Interviewer: The target is a phage gp6-like head-tail connector protein: MALISTDDAKAYLRVDSADEDATVGILLASAIRLCVDVARLTDDQWTVVNSENTSSDDYTEEELTAIRETMKVAILYACAYLFEHREEADHHALTMTLRSLLFAIREGAFS

The starting design is a 70-residue minibinder: SEEELEEYLEEYERIKERYEKNKEIIEEEAEETGESSELLESLLKIVEDTFYITIEDLLEEIEEEEEEEE

Folding the sequences together gives this model.
């Protein structure tokens, strides 16, 4: 089961009309791509996170739960932001917020 | 160190590959949903801007590592 469906995104945005299904779909897809980039997840890692019933040698069950919850929050935030601001270019504020939310997930962060 | 620099270079290549893949994914989704070309162009712009911001973030990490080392 995917981490976030189009219906989940519509509920979060409080969109009741089927007229906006295509728009919400592409905004959700874009939000997912942005969050995966900011968190620096590999495609393999994202596949595990996006599949709630999949385990991985890379993560404990507690780590996966935390990552999935954090990714859900970030993705929905980005989706709502894009829904309201998709024609504006205030990407810096969005990226800063996502960096803050996703900091703990970054495996490639150098310290 | 040479190992750390190599790891940053690999991360750069992954970021670039994801950027190119993200463009393909968004283009395919727009095609499947029938969204206007104006929305598609806006989303591709956002993906591009995020790529450059992520690259700048990686460069800042390299600079911070160099400042901590003597």
């Amino acid at each position: 089961m995917a981490l976030i469906s189009t219906d989940d995104a519509k509920a979060y945005l409080r969109v009741d009309s089927a007229d906006e299904d295509a728009t919400v779909g592409i905004l959700l897809a874009s939000a997912i791509r942005l969050c995966v980039d900011v968190a620096r997840l590999t495609d393999d890692q994202w596949t595990v996170v996006n599949s709630e019933n999949t385990s991985s040698d890379d993560y404990t069950e507690e780590e996966l739960t935390a990552i999935r919850e954090t990714m859900k929050v970030a993705i929905l935030y980005a989706c709502a932001y894009l829904f309201e601001h998709r024609e504006e270019a205030d990407h810096h504020a969005l990226t800063m917020t996502l960096r803050s939310l996703l900091f703990a997930i970054r495996e490639g962060a150098f310290s | 160190s040479e190992e750390e620099l190599e790891e940053y270079l690999e991360e750069y290549e992954r970021i670039k590959e994801r950027y190119e893949k993200n463009k393909e994914i968004i283009e395919e989704e727009a095609e499947e949903t029938g969204e206007s070309s104006e929305l598609l162009e806006s989303l591709l712009k956002i993906v591009e801007d995020t790529f450059y911001i992520t690259i700048e973030d990686l460069l800042e990490e390299i600079e911070e590592e160099e400042e901590e080392e003597e």

How does it sit on the target?

Designer: It has no reliably predicted position. Every structure and outcome here is computed, and none is measured. Each trial is compared with the best design so far, the reference.

Interviewer: Will the target be bound less tightly after K21R/I46A?

Designer: No, more tightly in the prediction, so this becomes the reference. Binder Ala46, in helix 2, rests against target Leu34 and His91, while Arg21, in helix 1, grazes target Asp43. The small alanine may let the helix settle, though neither change is tested alone.

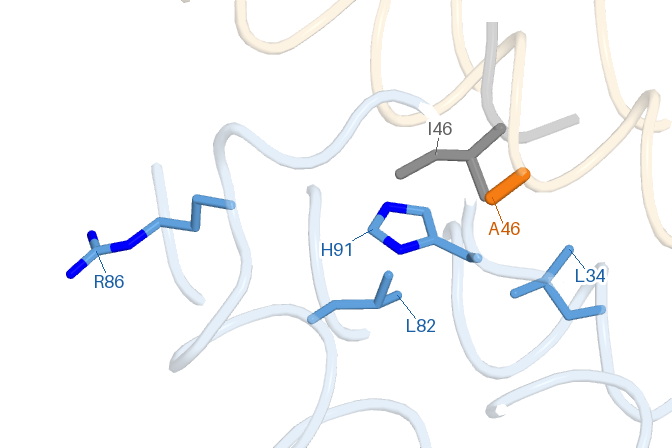
I46A near target Leu34 and His91, with the old side chain gray, the new one orange and target residues blue. In every panel, a dashed line is a polar contact in that particular model; the text counts only contacts that most of the models share.

Interviewer: Would L39Y/L43Q bind less well than the reference?

Designer: Yes, far less well by prediction, with no dependable pose. In the reference, binder Leu39 meets target Arg86, and binder Leu43 lies against target Ile26, Leu27, Ser30 and Leu82. Polar glutamine probably suits that largely greasy patch poorly.

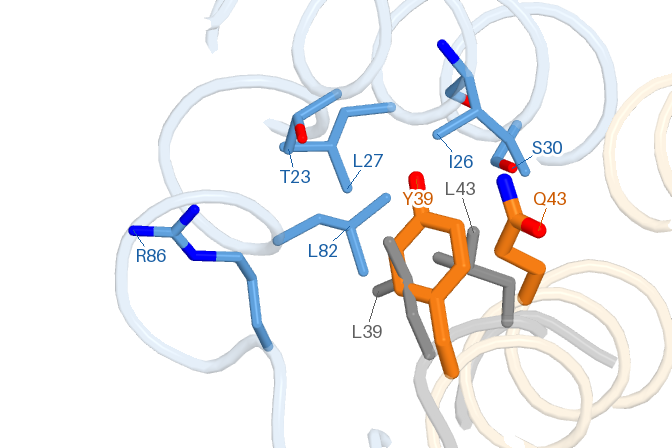
L39Y/L43Q laid onto the earlier pose, near target Ile26, Leu27, Leu82 and Arg86.

Interviewer: Does D49Y/E61Q leave binding better or worse?

Designer: Neither; predicted binding is about equal, so the reference stays. Binder Tyr49 escapes a like charge, target Asp90, and trades a hydrogen bond to the target's His91 backbone for packing against His91 and His92. Binder Gln61 loses the salt bridge to target Arg40. These effects may cancel.

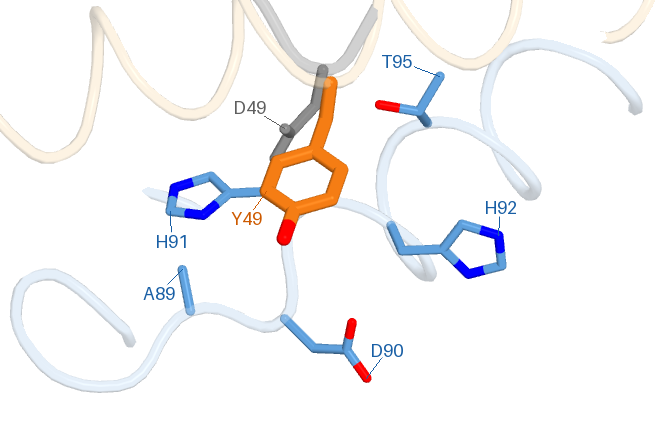
D49Y beside target Asp90, His91 and His92.

Interviewer: Does S42Y/T54V raise binding?

Designer: It is predicted to, and both changes are kept. Binder Ser42 hydrogen-bonds to target Arg86, Glu88 and His91; tyrosine instead bonds to the target backbone at Leu82 and His85 and lies against both, plus Arg86 and His91. Binder Val54 meets target Val38, where threonine only brushes the surface. Fuller packing may explain the gain.

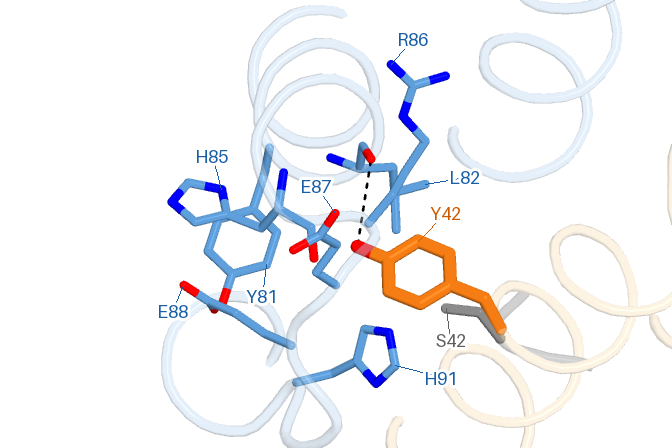
S42Y among target Leu82, His85, Arg86 and His91.

Interviewer: Estimate whether E4I/E7A/I25D improves, impairs or maintains binding.

Designer: It likely improves modelled binding greatly, and becomes the reference. The direct contacts don't explain why: binder positions 4 and 7 have no stable partner before or after, and Asp25 touches target Arg33 less than isoleucine does. Elsewhere, binder Arg14 gains hydrogen bonds to the target backbone at Arg40 and Leu41.

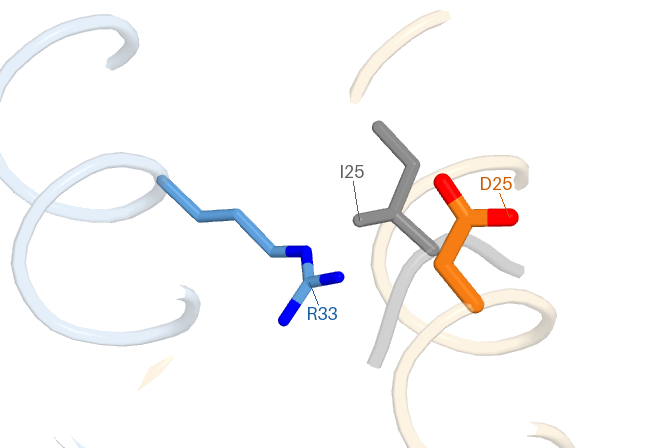
I25D beside target Arg33.

Interviewer: Is D57Q/E61Y likely to harm binding?

Designer: Yes, the predicted harm is large. Binder Asp57 forms salt bridges with target Arg99 and Arg106, as binder Glu61 does with target Arg40. Glutamine still touches its arginines and tyrosine finds target Phe110, but the charge pairing is gone, which probably matters on so basic a surface.

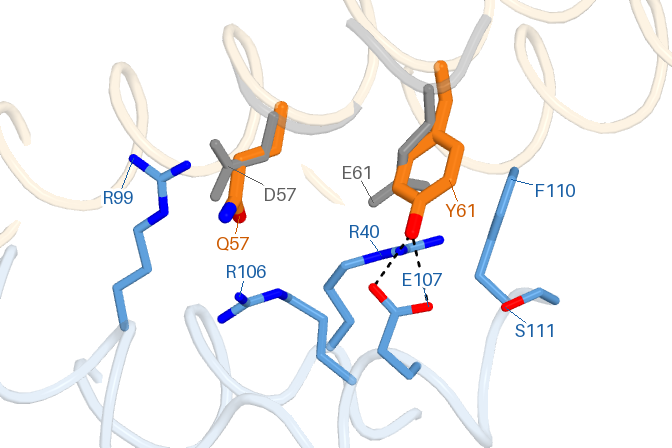
D57Q/E61Y near target Arg40, Arg99, Arg106 and Phe110.

Interviewer: Will T33K/A46S hold the target less tightly?

Designer: Yes, less tightly, as computed. Binder Lys33 keeps threonine's contact with target Ile26 but loses Ala22. Binder Ser46 touches target Leu34 and His91 just as alanine does, though its hydroxyl may be unwelcome beside the leucine.

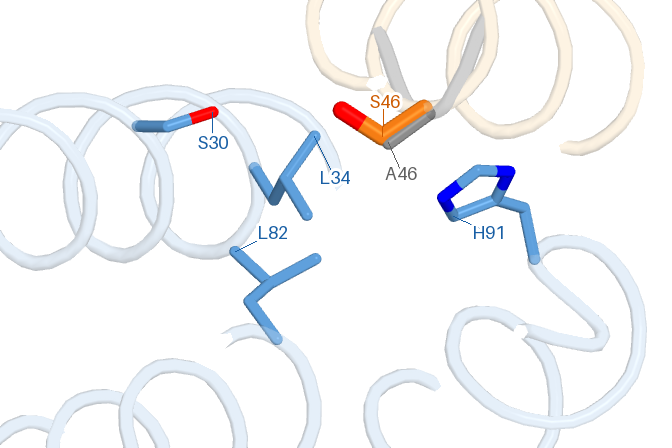
A46S near target Leu34 and His91.

Interviewer: Would Y42N/A46M/L58D bind less well than the reference?

Designer: Yes, it is expected to bind far less well. Binder Asn42 gives up the ring's broad packing for target Ala89 and different backbone bonds. Binder Met46 reaches target Ser30 and Leu82, which binder Leu43 loses, suggesting crowding. Binder Asp58 turns packing against target Arg40 into a salt bridge.

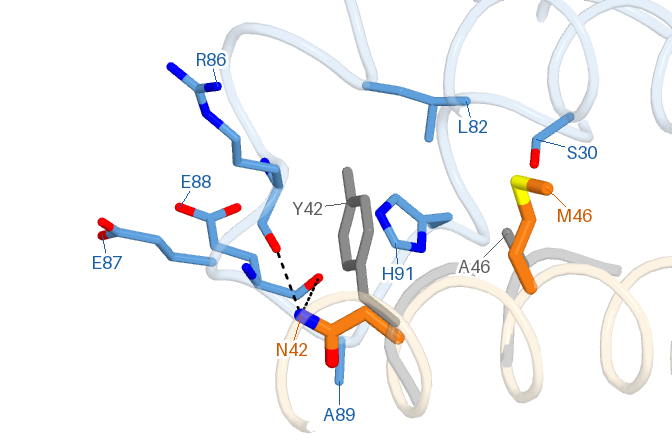
Y42N/A46M near target Ser30, Leu82, Ala89 and His91.

Interviewer: Tell me whether R14H/I26W leaves binding better or worse.

Designer: Far worse, in the model. Binder His14 touches target Asp43 but lacks arginine's bonds to the target backbone at Arg40 and Leu41, perhaps for want of reach. Binder Trp26 adds target Ser30 to its Arg33 contact, but may be too bulky there.

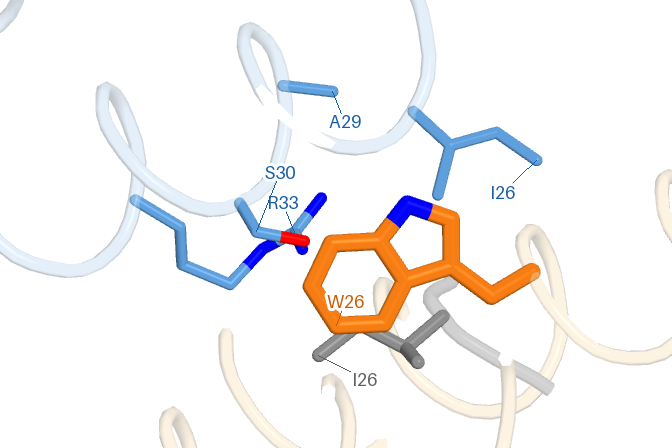
I26W beside target Ser30 and Arg33.

Interviewer: Say whether I26L/L43R/K45A raises binding.

Designer: It doesn't; predicted binding falls sharply. Binder Arg43 hydrogen-bonds to target Ser30, but loses Leu82 and brings positive charge near target Arg33, a plausible penalty. Binder Leu26 still meets that arginine, while binder Ala45 retains little of lysine's contact with target His91.

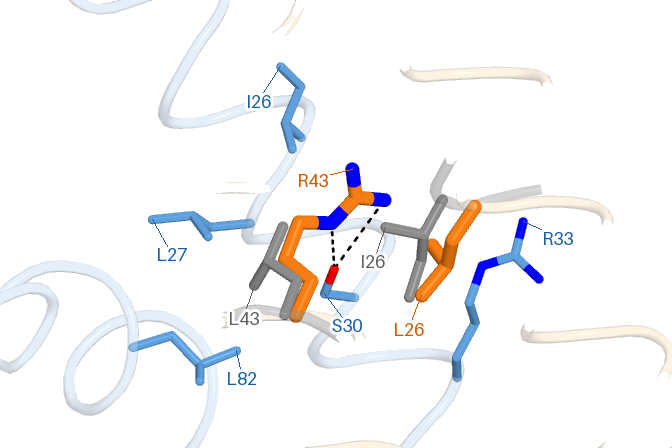
I26L/L43R near target Ser30, Arg33 and Leu82.

Interviewer: Does L43T/K45Q improve, impair or maintain binding?

Designer: It is expected to impair it. Binder Thr43 keeps target Ser30 but loses Leu82, probably being too short and polar to replace leucine. Binder Gln45 still leans on target His91, while binder Arg14 loses its backbone bonds.

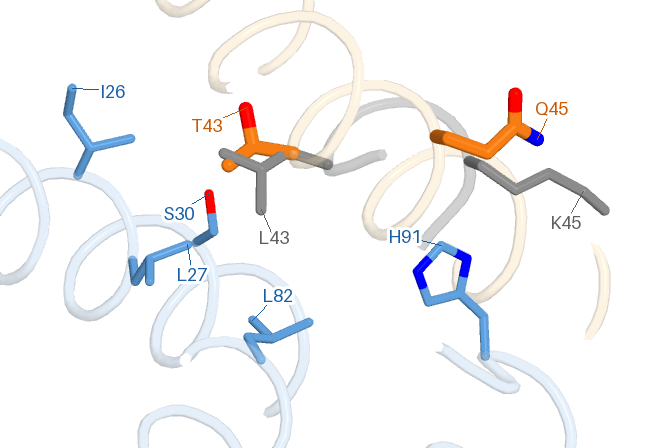
L43T/K45Q near target Ser30, Leu82 and His91.

Interviewer: Is L43M/A46D likely to be harmful?

Designer: Yes, very harmful by prediction, leaving no trustworthy pose. Aspartate would put a charge where binder Ala46 meets target Leu34, and methionine may fit against target Ser30 and Leu82 less neatly than branched leucine.

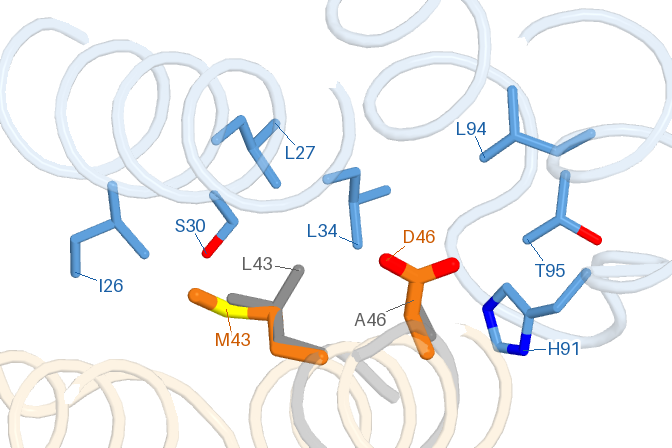
L43M/A46D laid onto the earlier pose, near target Ser30, Leu34 and His91.

Interviewer: Will the target be bound less tightly after E29D/A46T?

Designer: Yes, far less tightly, as modelled. Binder Asp29 preserves the salt bridge to target Arg33 and adds target Ile26. Binder Thr46 keeps target Leu34 but loses His91, again suggesting that the site prefers something as small as alanine.

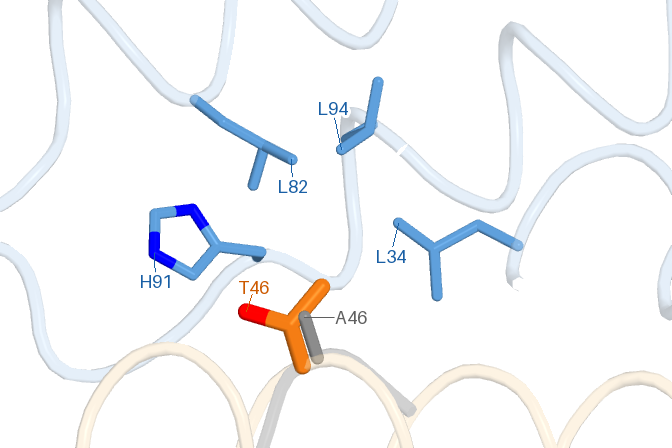
A46T near target Leu34 and His91.

Interviewer: Would E29I/T50V bind less well than the reference?

Designer: No, it is predicted to bind better, and both changes carry forward. Binder Ile29 trades the salt bridge with target Arg33 for contact with target Ile26, while binder Asp25 takes over that arginine. Binder Val50 swaps a hydroxyl for a methyl, touching target Val38 as well as Leu34. Matching nonpolar surfaces plausibly helps.

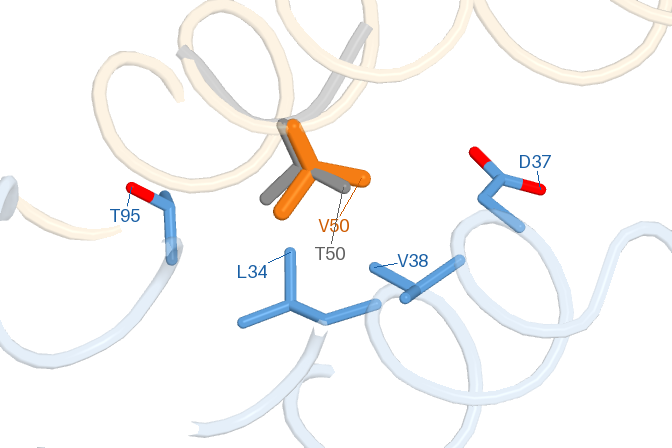
T50V near target Leu34 and Val38.

Interviewer: Does R14Y/R18K/V54K leave binding better or worse?

Designer: Worse, by prediction. Binder Tyr14 only skims target Arg40 and Leu41, without arginine's backbone bonds. Binder Lys18 keeps the salt bridge to target Asp43 but not Asp37. Binder Lys54 pairs with that aspartate instead, yet may be repelled by target Arg40, which valine simply rests against.

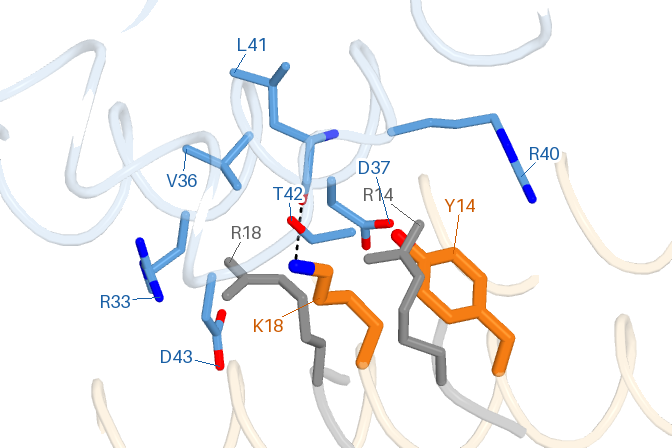
R14Y/R18K near target Asp37, Arg40, Leu41 and Asp43.

Interviewer: Does I26T/Y42W raise binding?

Designer: It doesn't; computed binding drops steeply. Binder Thr26 replaces packing against target Ser30 and Arg33 with a hydrogen bond to the arginine. Binder Trp42 keeps much of tyrosine's packing and bonds to target His91, but loses the backbone bonds at target Leu82 and His85. Either change could be responsible.

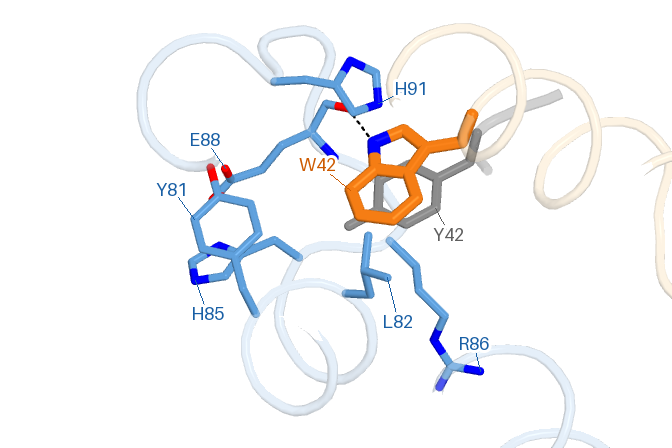
Y42W among target Leu82, His85, Arg86 and His91.

Interviewer: Estimate whether D49E/I62Y/E65A improves, impairs or maintains binding.

Designer: It likely improves predicted binding, and becomes the reference. Where binder Asp49 hardly reaches the target, the longer glutamate lies against target His91 and His92, hydrogen-bonding to the latter. Binder Tyr62 and Ala65, at previously unengaged positions, both meet target Phe110, perhaps sheltering its ring from water.

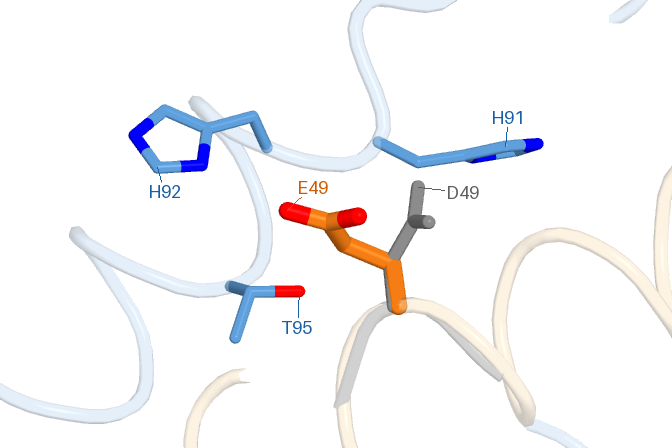
D49E beside target His91, His92 and Thr95.

Interviewer: Is R18Y/Y42Q/E49D likely to harm binding?

Designer: No, it is predicted to be neutral, and the reference stays. Binder Tyr18 touches target Val36 and Asp37 without arginine's salt bridges. Binder Gln42 packs less widely but bonds to the backbone of target Glu87, and binder Asp49 bonds to target Thr95 instead of His92. The contacts don't readily explain why so little is lost.

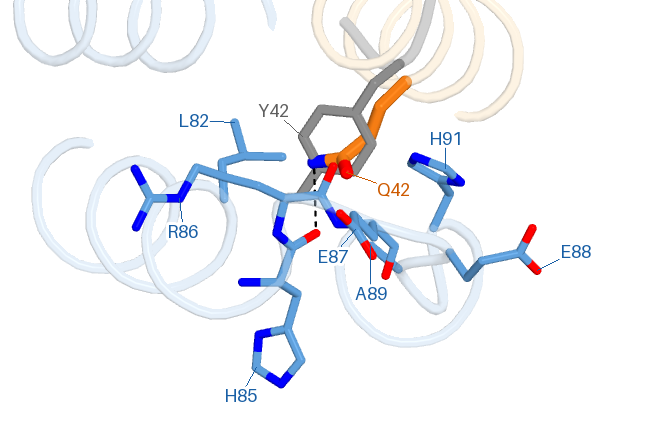
Y42Q near target Arg86, Glu87 and His91.

Interviewer: Which design is best overall?

Designer: The one carrying E4I/E7A/K21R/I25D/E29I/S42Y/I46A/D49E/T50V/T54V/I62Y/E65A. It has a confidently modelled interface and is predicted to bind far better than the start: SEEILEAYLEEYERIKERYERNKEDIEEIAEETGESSELLEYLLKAVEEVFYIVIEDLLEEYEEAEEEEE

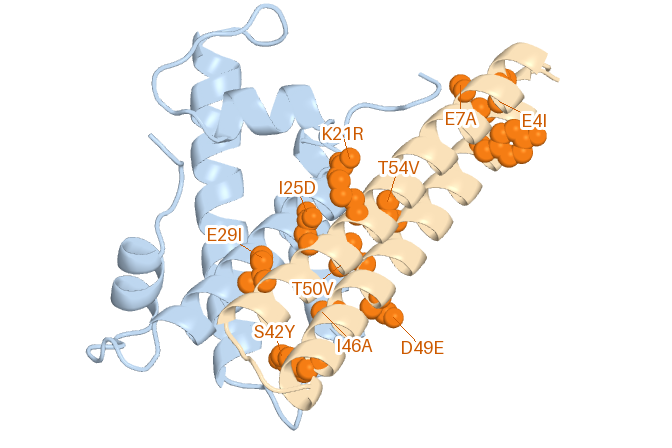
The final complex, with the target pale blue, the binder pale orange and side chains that differ from the start as orange spheres.

Interviewer: What does this target want from a binder?

Designer: The changes come in groups, so individual preferences are inferences. The predictions favor a nonpolar center: binder Leu43 against target Ile26, Leu27 and Leu82, a small Ala46 against target Leu34 and His91, and binder Ile26, Ile29 and Val50 alongside. Binder Tyr42 combines packing with backbone bonds, though glutamine is tolerated in one combination.

Around that center, they favor complementary polar groups: binder Asp57 facing target Arg99 and Arg106, binder Asp25 and Glu61 facing target Arg33 and Arg40 respectively, and binder Arg14 reaching the target backbone. Nonpolar and aromatic binder residues, including Ile4, Ala7, Tyr62 and Ala65, surround target Phe110.

They disfavor larger or polar side chains at binder position 46, replacing Leu43 even with methionine, giving up Arg14, and neutralizing Asp57 and Glu61 together.